Carbamoyl phosphate synthase from Methanothermobacter thermautotrophicus presents a mixed surface on the MGS-like domain of its large chain: leucine, isoleucine and valine side chains lie among acidic residues and loop backbone. A binder must cover the nonpolar parts while leaving the polar groups with partners or water. The binder here is a nanobody, numbered sequentially along its chain. All structures and binding effects come from computer prediction, and none is measured.

Target sequence: MDLLNEGKVFISVRDQDKDKIADIVKKADELGFRIMATRGTARAVSDIADIEVVRKVSQGSPNIRDAILDGEVGLIINTPSGKQSADDGYLIRRMAVELGIPYVTTLAGARAALNAIEAVRMGKITVKSLDEYHGM

Starting nanobody: QVQLVESGGGLVQAGGSLRLSCAASGSISRFNIDGWYRQAPGKQRELVATIFTTGSTYYADSVKGRFTISRDNAKNTVYLQMNSLKPEDTAVYYCRHVQYLFALIYSYWGQGTQVTVSS

Folding the sequences together gives this model.
């Protein structure tokens, strides 16, 4: 069994959010996420963390759909730009729902999700360590 | 914890069929991806087919229409039906089980089963 602390977060935010996500990217990096982003988002935060730039699904591989199919993605942060109804967004959201992957569409939601992930990870580590020593 | 047992590989003539099985045991979560990967000598491992808990399936272009992934939830077993086999399908086939707990990801691999397609 492998608990993957090295899962990926996908971040794609609308232009008006790009200067407001530094804390989100820093927190994801501190939690050990590898960070994937679309090109515009990646440029906005490339000085904060190592960013894997990915294509939109419509532009071919490698893209976020490929990463989801390989079981690599644990969190999706996508703030929509309004009238965008691309097939990519619907497909990715449907896949996330089917796999129980948190899919957040606001910056407040992203911050809340990262805090929740941190709490779950810290609790699991603590409980597992105590359980391992219990049989001694 | 999850253990995977693969079976069904072997030698077959081109145009023939094989059915691979991957039986999972242990604590299976409700959110999972099961899939088959293959690796031919000198090549990178590639995804062949994927099935989600919901039954949604995805296939590599090279196998669409010839391979079918399915799952028997009562047996926790995933199958890959391989029809119209070609020499290019020769590879070691690996099953993989991925399951999610919130943002935590647990990944398991089988040990692999050889499929050899002769011309």
């Amino acid at each position: 069994m492998d608990l993957l602390n090295e899962g990926k977060v996908f971040i794609s935010v609308r232009d008006q959010d790009k200067d407001k996500i530094a804390d989100i990217v820093k927190k994801a990096d501190e939690l050990g996420f590898r960070i994937m982003a679309t090109r515009g988002t990646a440029r906005a935060v490339s000085d904060i963390a190592d960013i894997e730039v990915v294509r939109k699904v419509s532009q071919g591989s490698p893209n976020i759909r490929d990463a989801i199919l390989d079981g690599e993605v644990g969190l999706i942060i996508n703030t929509p730009s309004g009238k965008q109804s691309a097939d990519d967004g619907y497909l990715i959201r449907r896949m996330a729902v089917e796999l129980g992957i948190p899919y957040v569409t606001t910056l407040a939601g992203a911050r809340a999700a990262l805090n929740a992930i941190e709490a779950v990870r810290m609790g699991k580590i603590t409980v597992k360590s105590l359980d391992e020593y219990h049989g001694m | 914890q999850v253990q995977l047992v693969e079976s069904g590989g072997g030698l077959v003539q081109a145009g023939g069929s094989l059915r691979l099985s991957c039986a999972a045991s242990g604590s299976i979560s409700r959110f999972n991806i099961d899939g088959w990967y293959r690796q031919a000598p000198g090549k990178q491992r590639e995804l062949v087919a994927t099935i989600f808990t919901t039954g949604s399936t995805y296939y590599a272009d090279s196998v669409k229409g010839r391979f079918t992934i399915s799952r028997d939830n009562a047996k926790n077993t995933v199958y890959l039906q391989m029809n119209s086999l070609k020499p290019e399908d020769t590879a070691v086939y690996y099953c993989r089980h991925v399951q999610y707990l919130f943002a935590l990801i647990y990944s398991y691999w089988g040990q692999g089963t050889q499929v050899t397609v002769s011309s």

Each design mutates the reference, the best nanobody so far, and is compared with it.

The first design, Y100→L, replaces a CDR3 tyrosine lying against target L99 and I101. Predicted binding is much weaker, and the model finds no reliable binding arrangement. Leucine is also hydrophobic, so the site may need the reach or flat face of the ring.

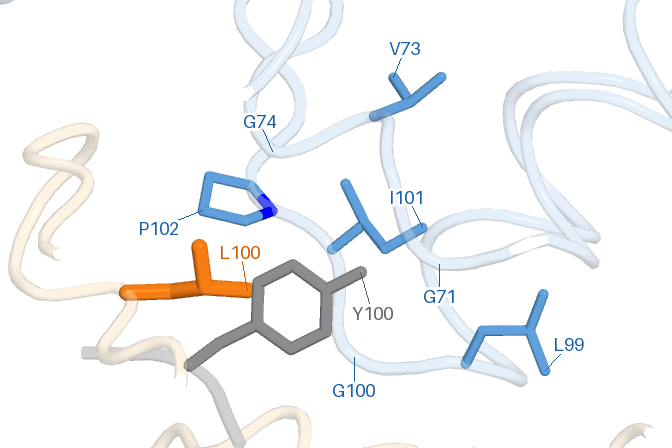
Y100→L near target L99 and I101, with the old side chain gray, the new one orange and target residues blue. Throughout, dashed lines are the polar contacts of just the one model drawn; the text goes by what most predictions agree on, which may be fewer bonds.

S56→E changes a CDR2 serine that hydrogen-bonds to target E98. Computed binding drops sharply, and the complex becomes uncertain. The likely cause is repulsion, since a carboxylate replaces a hydrogen-bond donor beside another carboxylate.

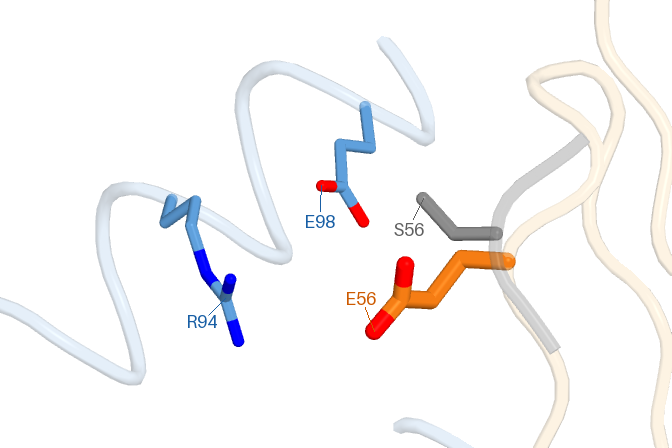
S56→E beside target R94 and E98.

Y106→R alters a CDR3 residue touching target L3. Predicted binding is stronger, and this design becomes the reference. The arginine contacts target L130 instead, while binder F102 gains target V120 and binder Y108 loses target M1. No salt bridge appears, so the benefit may come from a resettling of the loop.

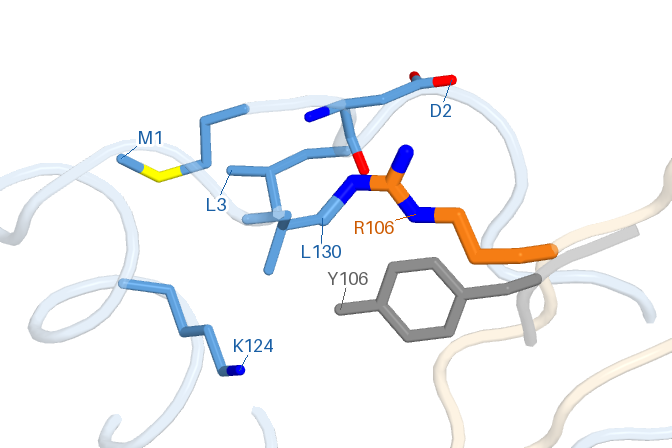
Y106→R with target L3 and L130.

Y58→F removes the hydroxyl from a CDR2 ring resting on target R65 and L69. Computed binding is essentially unchanged, and the reference stays. Phenylalanine keeps both contacts, suggesting that the hydroxyl adds little.

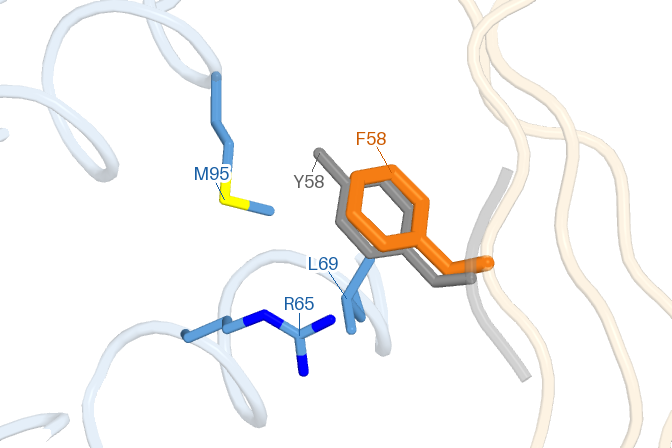
Y58→F beside target R65 and L69.

In I33→E, the original CDR1 isoleucine contacts target L99. The variant is far less likely to bind, by the model, which cannot place it with confidence. Burying a charge against leucine probably costs hydration without offering a partner in return.

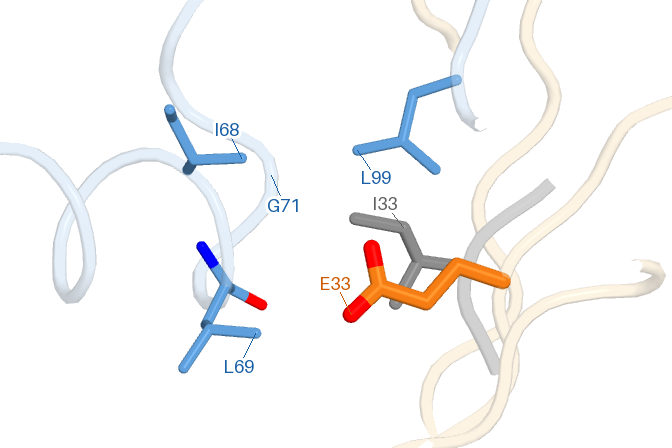
I33→E, laid onto the earlier design's pose, near target L69 and L99.

N32→W + L101→S pairs a CDR1 residue that grazes target L99 with a CDR3 residue lacking any consistent target contact. Predicted binding stays about level, and neither mutation is kept. Tryptophan still only brushes L99 and serine finds no stable partner, so both side chains appear peripheral.

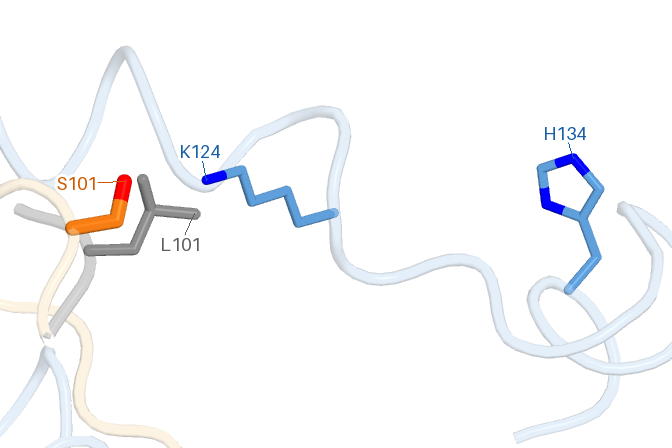
L101→S near target K124 and H134.

Y58→F + R106→T changes the ring on target R65 and L69 together with the arginine on target L130. Computed binding goes down. F58 retains its contacts, whereas T106 touches target L3, as tyrosine did. Because Y58→F alone is neutral, the loss probably comes from position 106, where arginine may hold the loop more favorably than either alternative.

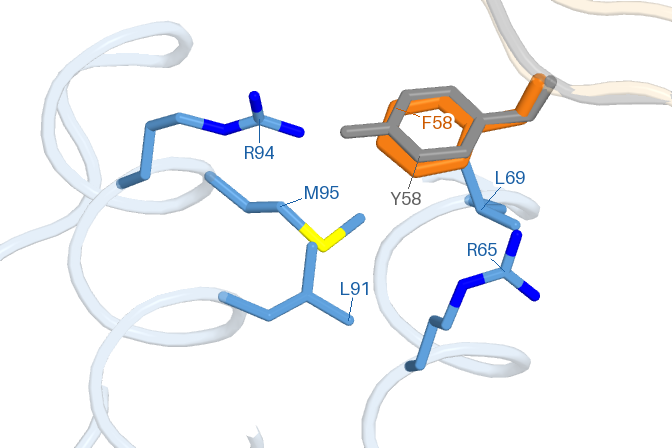
Y58→F, part of the double mutant, with target R65 and L69.

F52→K replaces a CDR2 ring nestled among target L69, M95, E98 and L99. Predicted binding is far weaker. Lysine forms a salt bridge with E98 and still touches L99, but it loses L69 and M95, and binder T54 no longer hydrogen-bonds to E98. The ion pair apparently cannot repay these losses.

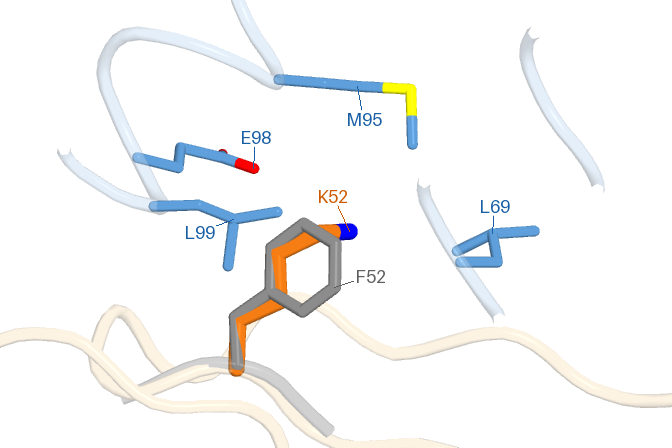
F52→K among target L69, M95, E98 and L99.

F52→A truncates the same ring, with the same original neighbors. This variant is less likely to bind, by the model. Alanine scarcely reaches target L99. Nearby, binder I33 gains target L69, binder Y58 trades target R65 for D66, and binder R96 forms a salt bridge with target E72. Both substitutions suggest that the patch needs hydrophobic bulk, and lysine's larger penalty may reflect the added cost of a charge.

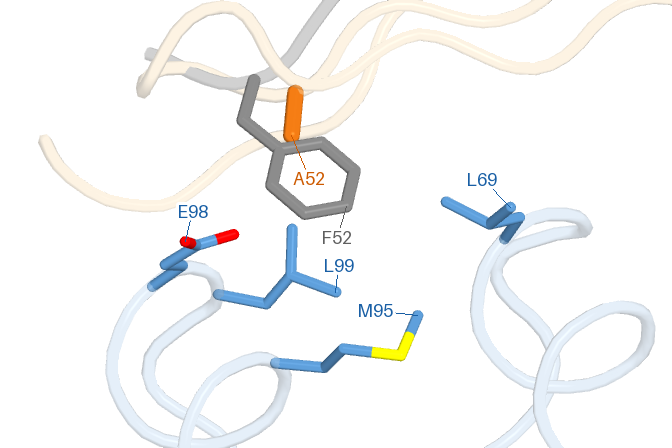
F52→A among target L69, M95, E98 and L99.

F102→V shortens a CDR3 side chain that contacts target P102, A116, I117 and V120. Computed binding falls steeply, with no dependable placement of the nanobody. Valine is probably too short to span this second hydrophobic patch.

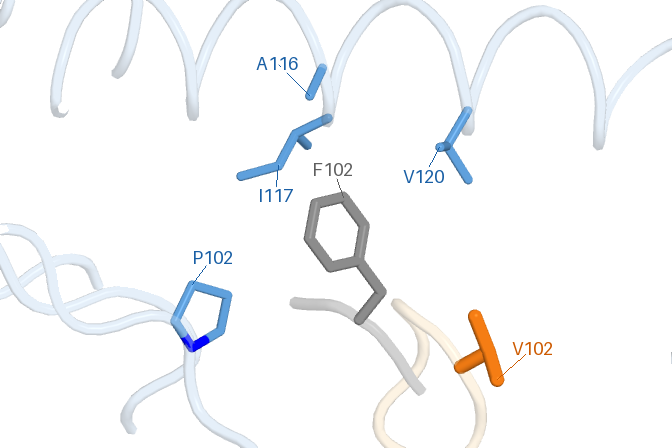
F102→V, laid onto the earlier design's pose, with target P102, A116, I117 and V120.

F31→Y + I33→L changes a CDR1 ring lying along target E98, L99 and G100 and the isoleucine on L99. Computed binding goes up, and both mutations enter the reference. L33 keeps the L99 contact, while Y31 has no consistent partner. Binder N32 and Y100 gain hydrogen bonds to the backbone of target L99 and V73, respectively. Binder Y58 loses target R65, binder Y100 loses target L99, and binder F102 loses target P102. The new hydrogen bonds may help, but neither mutation can be credited separately.

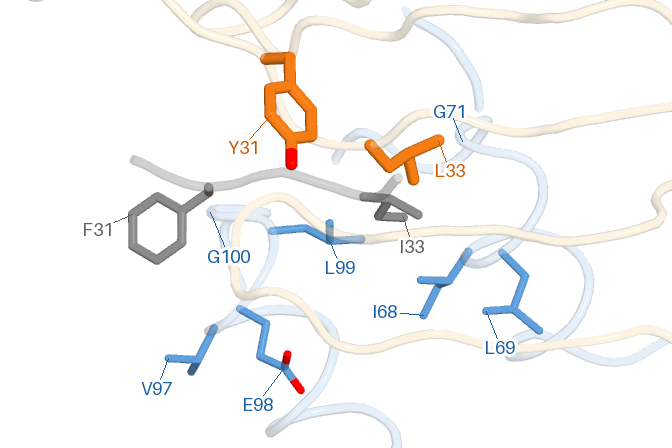
F31→Y + I33→L around target E98, L99 and G100.

Y100→R replaces the tyrosine that now touches target G71 and I101 and hydrogen-bonds to the V73 backbone. Predicted binding is weaker. Arginine keeps I101 and bonds to the backbone of target V73 and G74, but the nanobody shifts. Binder R30 gains a salt bridge to target D131 and binder L101 reaches target V120 and V127, while binder N32 and L33 lose target L99 and binder F52 loses target M95. Together with the leucine result, this suggests that the ring helps seat the interface.

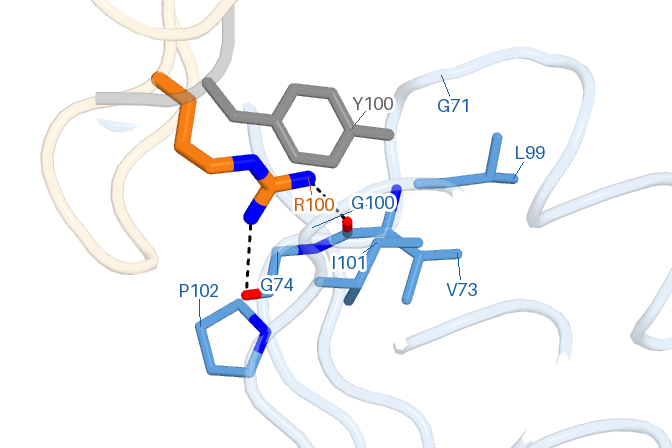
Y100→R with target G71, V73, G74 and I101.

Y58→F is next applied to the current reference, where the tyrosine touches only target L69. Computed binding barely moves, and tyrosine stays. F58 keeps L69, again implying a dispensable hydroxyl. Binder Y31 gains target L99 and G100 and binder T50 gains target L69, while the hydrogen bonds from binder N32 and Y100 disappear.

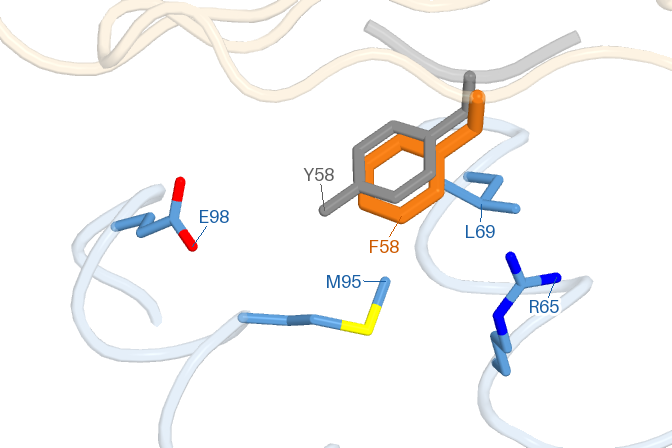
Y58→F near target R65 and L69.

A103→F enlarges a CDR3 residue whose backbone hydrogen-bonds to target R121. The design is about as likely to bind, by the model, and is not carried forward. The ring meets target F33, I117 and V120, but the nanobody shifts and binder F102 loses V120. Binder Y31, T50, N32 and Y100 change contacts as in the preceding design. The gains and losses may simply cancel.

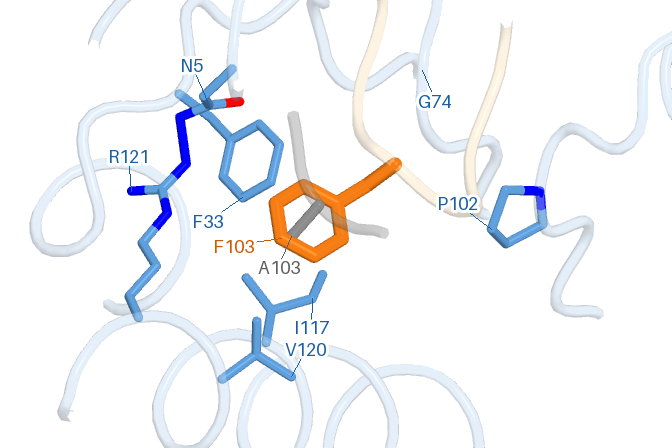
A103→F with target F33, I117, V120 and R121.

T53→S removes a methyl group from a CDR2 residue in marginal contact with target E98. Predicted binding is stronger, and the mutation is kept. Serine remains just as marginal, but the nanobody moves: binder Y31 meets target L99 and G100, binder V98 meets target G71, and the hydrogen bonds from binder N32 and Y100 are lost. Similar changes accompany neutral designs, so the contacts do not clearly explain the gain.

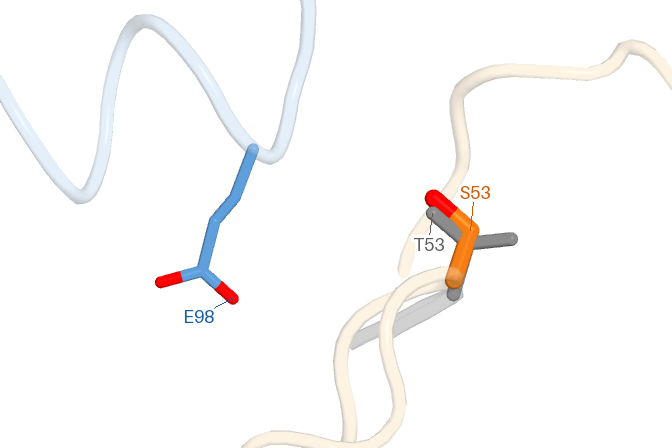
T53→S beside target E98.

The best design overall carries F31→Y + I33→L + T53→S + Y106→R. Its predicted binding is much stronger than that of the starting nanobody, and its interface is modelled with confidence.

Final nanobody: QVQLVESGGGLVQAGGSLRLSCAASGSISRYNLDGWYRQAPGKQRELVATIFSTGSTYYADSVKGRFTISRDNAKNTVYLQMNSLKPEDTAVYYCRHVQYLFALIRSYWGQGTQVTVSS

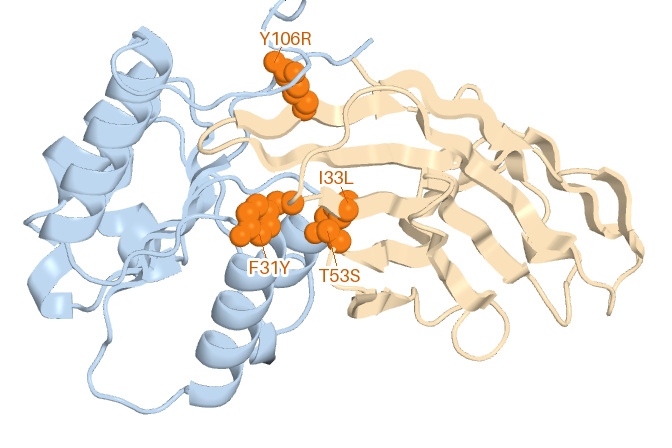
The final complex, with the target pale blue, the binder pale orange and side chains that differ from the start as orange spheres.

The predictions favor aromatic side chains at binder positions 52, 100 and 102: phenylalanine among target L69, M95 and L99, tyrosine on target L99 and I101, and phenylalanine across target P102, A116, I117 and V120. Binder position 33 suits an aliphatic residue against target L99, with leucine favored alongside Y31, and position 58 accepts tyrosine or phenylalanine. Small hydroxyl donors at binder 54 and 56 serve target E98, while binder Y37 and R96 hydrogen-bond to target D70, although only position 56 is tested among these. Serine at 53 and arginine at 106 are also favored, perhaps indirectly, since neither is a main contact in the final complex. The changes to avoid, by the model, are shrinking the three central rings, placing charge on the hydrophobic patches even where it can form new polar bonds, and setting an acid beside target E98.